Q: The target is an ATP-binding protein from Mycobacteriales.

Target sequence: MMTHRGGRHMAVEVKIGITDSPRELTIASTLTSDKAFAEVEAALGGKQQLLSLVDDKGARYLIPVTKIAYVEVGASENRRVGFGS

Starting nanobody, numbered sequentially: QVQLQESGGGLVQPGGSLRLSCAASGSRILFPLMGWYRQTPGNQRELVATIRLDGSTTYADSLKGRFTISRENAENTVYLQMNSLKPEDTAIYYCKYDRGSYSPGGGAYWGQGTQVTVSS

The two are predicted to dock like this:
């Protein structure tokens, strides 16, 4: 209980495959899954040069779109409120 | 995590139409390139059509004007509308989502395939 990580929203993992590299970048985003997907879709499907994401520690990542092989957006896990279990 | 499920195949008479769909379930993965391939017995899988995120498409020359690929990015789904079907279109049709050649765990996801049979 010493550190509060924000109760109702869980971080959404955004995994970014990089061309020319076997590494996969993982960003813990505070966006909802839908919002993260929409931002990625806008960058990759548009004429933007960079995908810009901020992680749950406030670090900003700038990834050239031409270096992205794929993006995987994890599911949001904040549904416990309002669900009868 | 991600599973691909194809649907829409079946038996159809020459001149008929079918619409194939392929949906991914689980985590949402946005691929720059998605596509359809087909395979007849004794042959390698051959390209049918591809579509990029911006909607640009390519088609195998022999299918020009008869097949249309489309995608719905929000649903992570790719479609193949097949018109004016001929007996030579009989094949197993596969969807492909490509993760790229350098990605961890390999480059591509393939569906299980759906049979299309064009016969009277």
């Amino acid at each position: 209980m010493m550190t509060h990580r924000g109760g109702r929203h869980m971080a959404v993992e955004v995994k970014i495959g990089i061309t020319d590299s076997p590494r996969e970048l993982t960003i813990a985003s505070t966006l909802t899954s839908d919002k993260a997907f929409a931002e990625v879709e806008a960058a990759l499907g548009g004429k933007q040069q960079l995908l810009s994401l901020v992680d749950d520690k406030g670090a900003r990542y700038l990834i050239p779109v031409t270096k992205i092989a794929y993006v995987e957006v994890g599911a949001s896990e904040n549904r416990r409120v309002g669900f009868g279990s | 995590q991600v599973q691909l499920q194809e649907s829409g195949g079946g038996l159809v008479q020459p001149g008929g139409s079918l619409r194939l769909s392929c949906a991914a379930s689980g985590s949402r993965i946005l691929f720059p390139l998605m596509g359809w391939y087909r395979q007849t017995p004794g042959n390698q899988r051959e390209l049918v059509a591809t579509i990029r995120l911006d909607g640009s498409t390519t088609y195998a020359d022999s299918l020009k004007g008869r097949f249309t690929i489309s995608r719905e990015n929000a649903e992570n789904t790719v479609y193949l509308q097949m018109n004016s079907l001929k007996p030579e279109d009989t094949a197993i049709y596969y969807c492909k989502y490509d993760r790229g050649s350098y990605s961890p765990g390999g480059g591509a996801y393939w569906g299980q395939g759906t049979q299309v049979t064009v016969s009277s």

A: All structures and binding changes here are computational predictions, not measurements.

Q: Binder Asp98, in CDR3, has no steady target contact. Should I prioritize D98Q?

A: No particular reason; predicted binding is about unchanged. Glutamine makes no steady contact either, so the parent sequence, the best so far, stays.

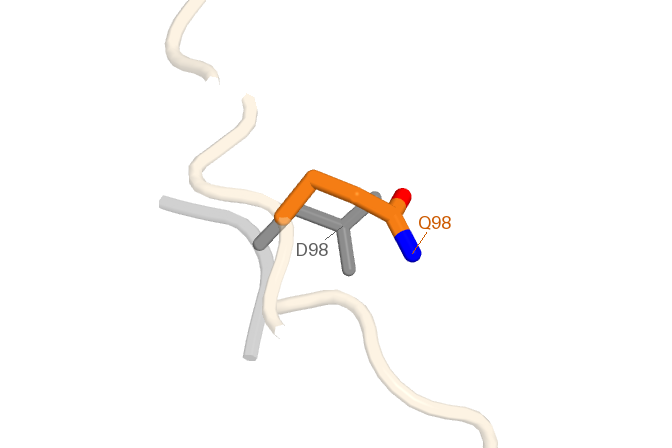
D98Q, with no target residue close enough to draw; close-ups show old side chains gray, new ones orange and target residues blue. The close-ups each come from a single predicted structure, whose polar contacts are dashed; the description keeps to bonds found in a majority of the models.

Q: CDR3's Tyr102 rests against target Asp20 and Ser21. Is binding worse or better with Y102L?

A: Neither, as modelled, so the edit is dropped. Leucine touches only target Asp20, suggesting the ring is dispensable.

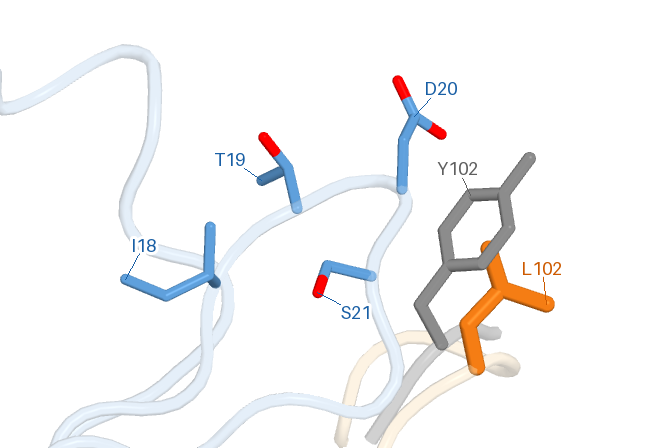
Y102L beside target Asp20 and Ser21.

Q: CDR1's Pro32 lies against target Ala69 and Tyr70. Is P32Q expected to increase affinity?

A: Yes, a large increase is expected, and it enters the parent sequence. Glutamine hydrogen-bonds to the backbone of target Val65 and Ile68, and its own backbone pairs with Ala69. Proline lacks both a backbone NH and a polar side chain, which probably explains the gain.

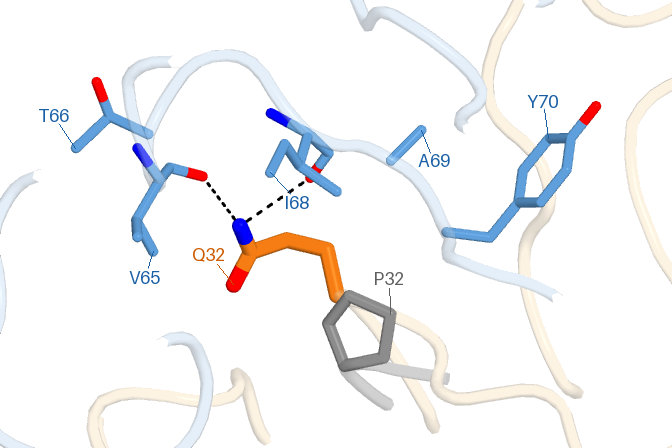
P32Q beside target Val65, Ile68, Ala69 and Tyr70.

Q: CDR2's Leu53 touches target Leu44, while CDR3's Gly100 has no steady contact. What consequence do L53R and G100A have?

A: Predicted binding becomes weaker, so both are dropped. Arginine keeps the Leu44 contact and forms a salt bridge with target Glu41, while alanine grazes target Ile18, Thr19 and Ala69. Binder Ala74 loses its backbone hydrogen bond to Glu41, but the cause of the decline is unclear.

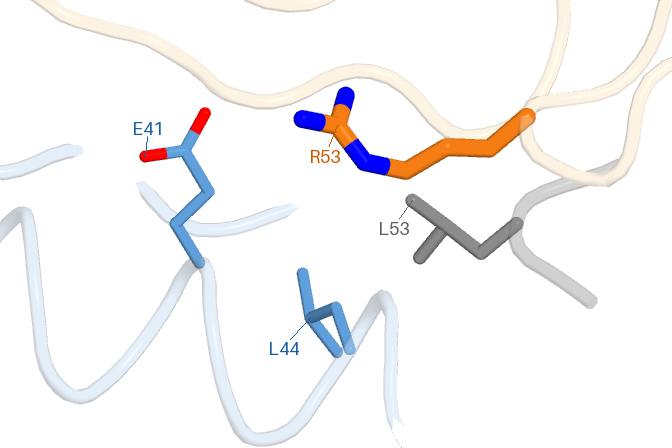
L53R beside target Glu41 and Leu44.

Q: Binder Arg28 salt-bridges target Asp34 and touches Phe37, Leu30 contacts target Val40 and Glu41, and Ser103 brushes target Tyr70. Should R28V, L30V and S103Y go into affinity maturation?

A: No; together they are predicted to undermine binding severely. No reliable binding arrangement emerges, and the edits' effects cannot be separated.

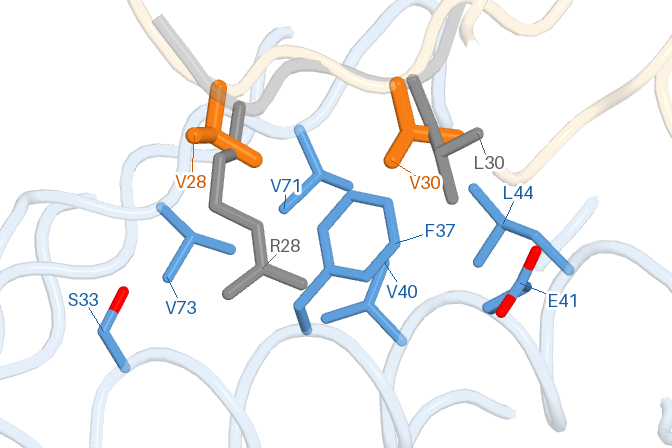
R28V and L30V near target Phe37, Val40 and Glu41.

Q: Binder Asp98 now grazes target Ala69. Should I prioritize D98L?

A: No, deprioritize it; predicted binding falls. Leucine only skims target Ala69 and Tyr70, and the binder shifts position. Those faint contacts don't explain the loss.

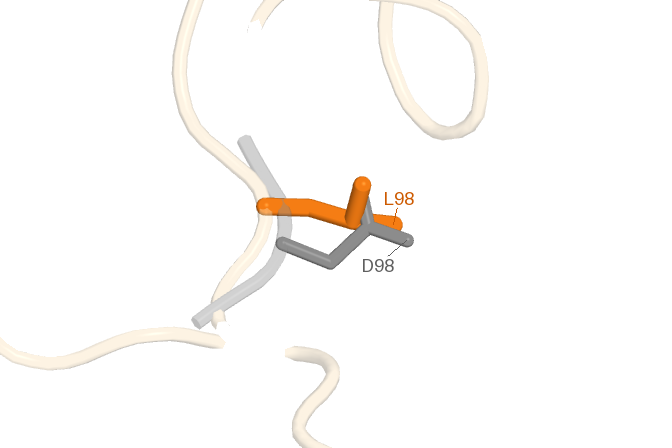
D98L, with no target residue close enough to draw.

Q: Binder Ser27 hydrogen-bonds to target Glu72, while Leu30 and Leu53 lie against the target's helix. Is binding worse or better with S27T, L30A and L53I?

A: Far worse in the prediction, with no dependable placement, so all are dropped. Alanine may leave a hydrophobic gap, though any of the edits could be responsible.

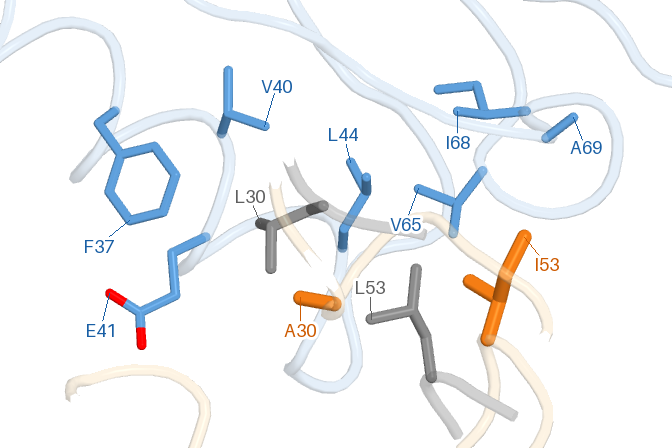
L30A and L53I laid onto the parent's pose, near target Phe37, Val40 and Leu44.

Q: Binder Leu30 touches target Val40 and Glu41 and pairs backbones with Val71. Is L30V alone expected to increase affinity?

A: No; little change is expected, and leucine stays. Valine keeps the pairing and contacts target Phe37, Val40 and Leu44, apparently covering this hydrophobic patch adequately. That casts suspicion on R28V or S103Y in the earlier combination.

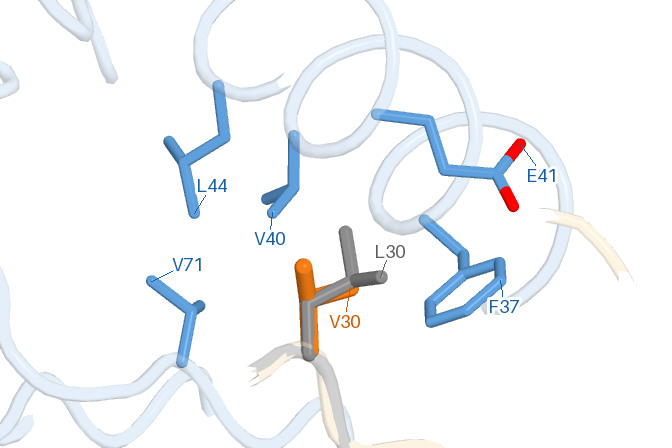
L30V beside target Phe37, Val40, Leu44 and Val71.

Q: Binder Ser27 hydrogen-bonds to target Glu72, and Tyr102 covers target Asp20, Ser21 and Pro22. What consequence do S27F and Y102D have?

A: Predicted binding becomes much weaker, with no trustworthy pose, so neither is kept. Phenylalanine cannot make serine's hydrogen bond, and aspartate may repel target Asp20; either could matter.

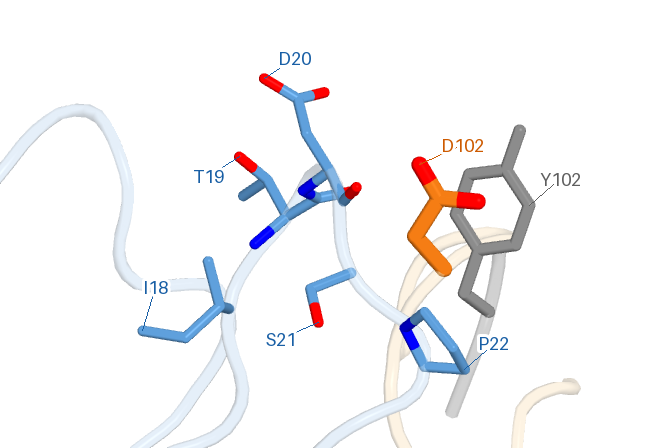
Y102D laid onto the parent's pose, near target Asp20, Ser21 and Pro22.

Q: Binder Gln32 bonds to the target's backbone, while CDR2's Thr57 has no steady contact. Should Q32P and T57A go into affinity maturation?

A: No; they are predicted to undermine binding greatly. Proline still touches target Ala69 but forfeits the hydrogen bonds, and Ala57 makes no steady contact. The reversion is the likely cause, mirroring the earlier gain.

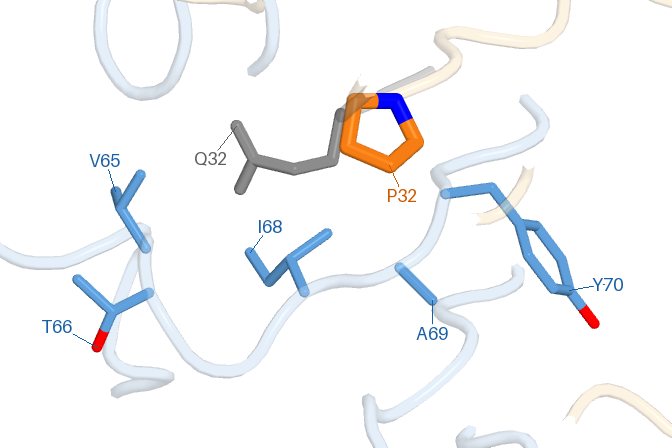
Q32P beside target Val65, Ile68 and Ala69.

Q: CDR1's Gly26 has no steady contact, and CDR3's Arg99 touches and hydrogen-bonds to target Tyr70. Should I prioritize G26K with R99K?

A: Yes; predicted binding rises, and both join the parent sequence. Lys26 forms a salt bridge with target Glu72, while Lys99 touches Tyr70 without the hydrogen bond. The new charge pair plausibly helps, though neither edit is tested alone.

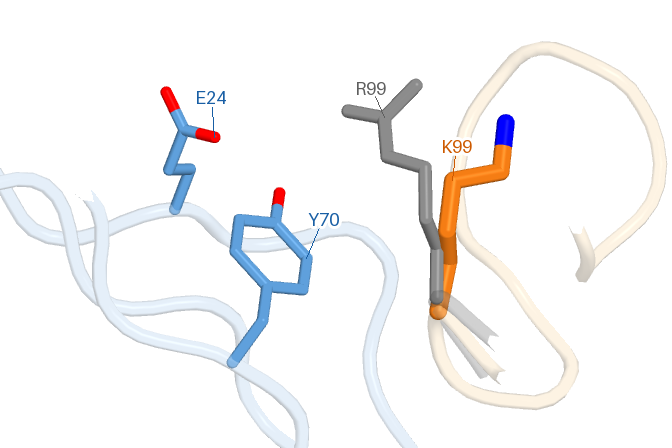
R99K beside target Glu24 and Tyr70.

Q: Binder Arg28 salt-bridges target Asp34, touches Phe37 and pairs backbones with Val73. Is binding worse or better with R28I?

A: Far worse, as computed, so arginine stays. Isoleucine retains only the Val73 contacts. It probably lacks the charge for Asp34 and the reach for Phe37.

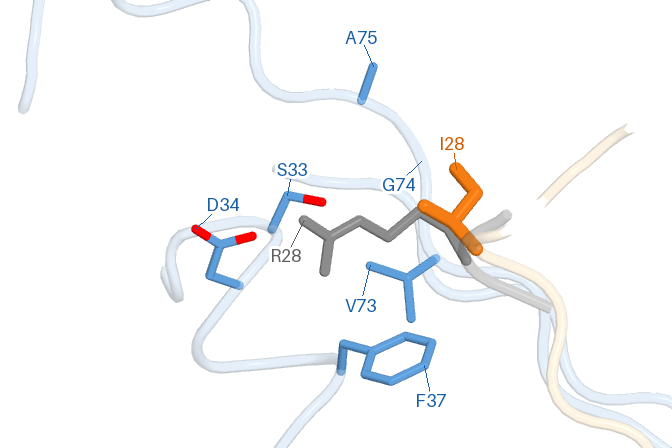
R28I beside target Asp34, Phe37 and Val73.

Q: Binder Leu30 now touches target Phe37, Val40 and Glu41. Is L30I expected to increase affinity?

A: No; little change is expected, and it is set aside. Isoleucine adds contact with target Leu44, while binder Lys26 loses its salt bridge. The patch seems to accept several branched hydrophobic residues.

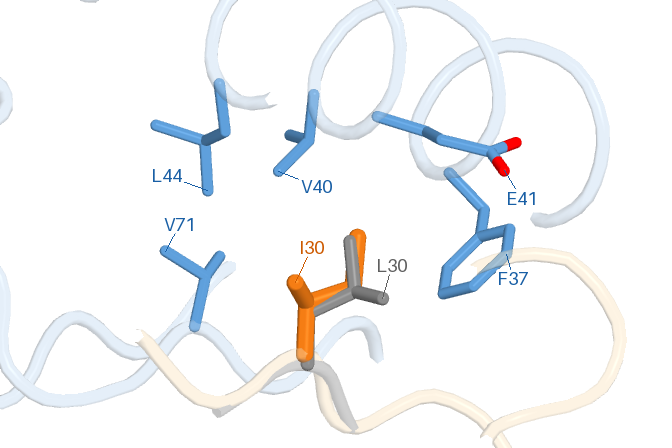
L30I beside target Phe37, Val40, Glu41 and Leu44.

Q: Binder Tyr102 lies over target Asp20, Ser21 and Pro22. What consequence does Y102F have?

A: Essentially none for predicted binding, so tyrosine stays. Phenylalanine touches the same residues, suggesting the hydroxyl adds little.

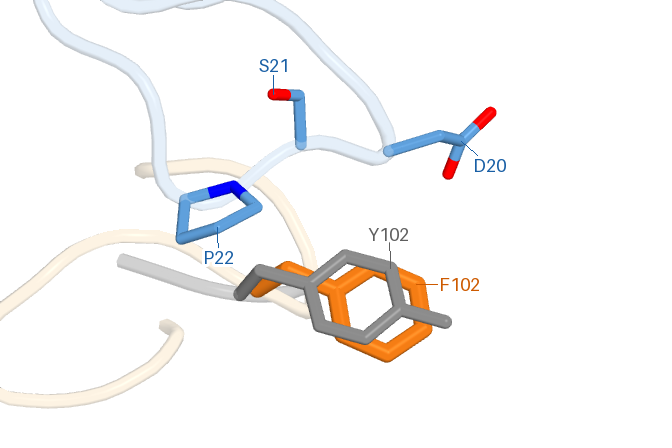
Y102F beside target Asp20, Ser21 and Pro22.

Q: CDR1's Ile29 rests on target Glu72. Should I29V go into affinity maturation?

A: Yes; it is predicted to boost binding and joins the parent sequence. Valine touches both target Tyr70 and Glu72, and binder Asn73 gains a hydrogen bond to target Glu41. The smaller side chain may settle better against the strand.

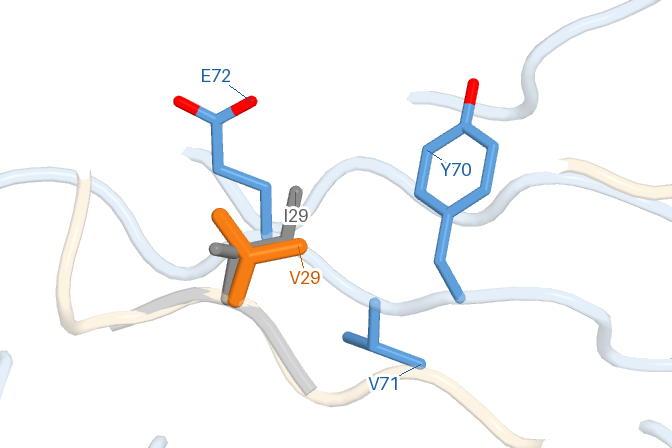
I29V beside target Tyr70, Val71 and Glu72.

Q: Binder Arg28 bonds to target Ser33 and Asp34, Gln32 bonds to target Val65's backbone, and Asp98 brushes target Ala69. Should I prioritize R28H, Q32H and D98I?

A: No, deprioritize them; predicted binding falls sharply. Both histidines keep their backbone pairing, but the bonds to target Ser33, Asp34 and Val65 vanish, and Ile98 only brushes Ala69. The lost polar contacts probably matter, though no single edit can be blamed.

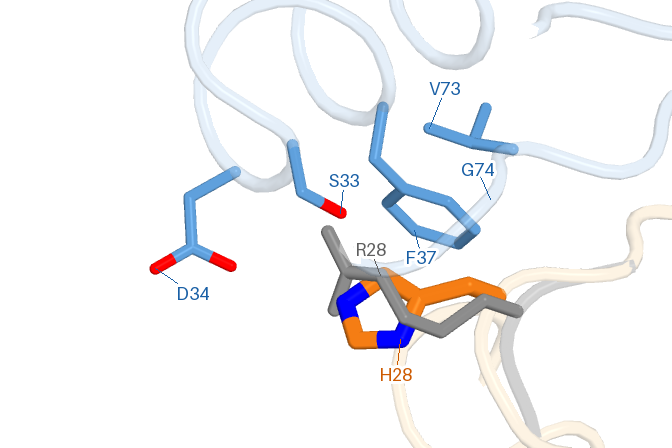
R28H beside target Ser33, Asp34 and Phe37.

Q: Binder Leu30 touches target Phe37, Val40 and Glu41, Leu53 touches target Leu44, and CDR3's Ser101 has no steady contact. Is binding worse or better with L30I, L53S and S101F?

A: Better in the prediction, and all are kept. Ile30 also reaches target Leu44, Ser53 hydrogen-bonds to Leu44's backbone, and Phe101 covers target Asp20, Ser21 and Pro22. Binder Asp54 and Gly100 gain backbone bonds to target Leu44 and Asp20, respectively. Since L30I alone changed little earlier, one or both of the others probably contribute.

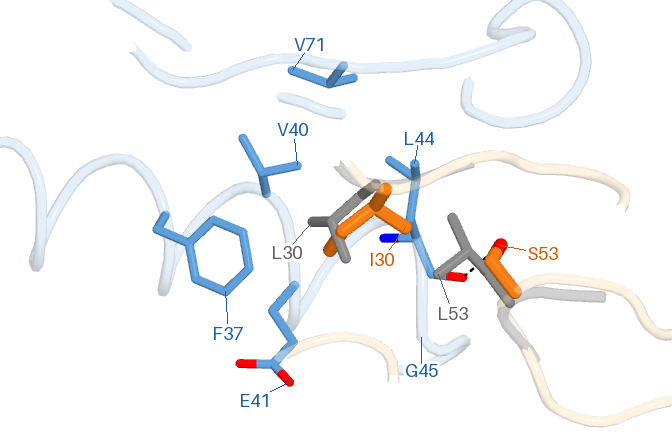
L30I and L53S near target Phe37, Val40, Glu41 and Leu44.

Q: Which design is best overall?

A: This last one, predicted to bind far better than the start. It carries G26K, I29V, L30I, P32Q, L53S, R99K and S101F.

Final sequence: QVQLQESGGGLVQPGGSLRLSCAASKSRVIFQLMGWYRQTPGNQRELVATIRSDGSTTYADSLKGRFTISRENAENTVYLQMNSLKPEDTAIYYCKYDKGFYSPGGGAYWGQGTQVTVSS

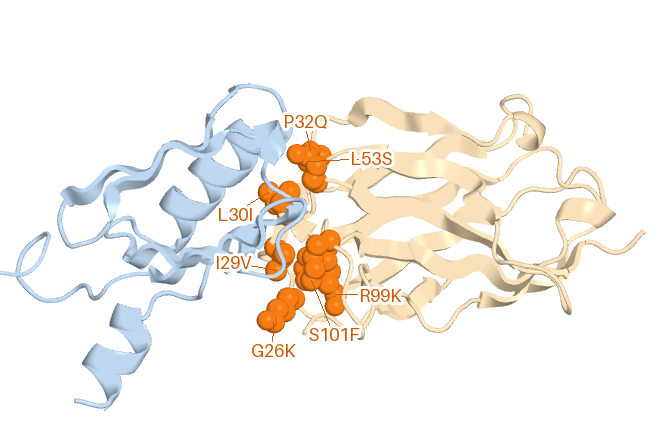
The final complex, with the target pale blue, the binder pale orange and side chains changed from the start as orange spheres.

Q: What does this target want from a binder?

A: The predictions favor a CDR1 that pairs its backbone with target Ala69, Val71 and Val73, through binder positions 32, 30 and 28. The clearest preferences are glutamine at 32, reaching the backbone of target Val65 and Ile68, and arginine at 28, meeting target Asp34 and Phe37. Position 30 suits leucine, isoleucine or valine against the target's helix, and 29 favors valine over isoleucine.

Supported only in combination are binder Lys26 near target Glu72, Ser53 at target Leu44, and Phe101 over the target's Asp20–Pro22 loop. Binder position 102 tolerates leucine or phenylalanine.

The predictions argue against proline at binder position 32, isoleucine at 28 and leucine at 98. Replacing binder Ser27 or putting an acid near target Asp20 also looks risky, though those edits never appear alone.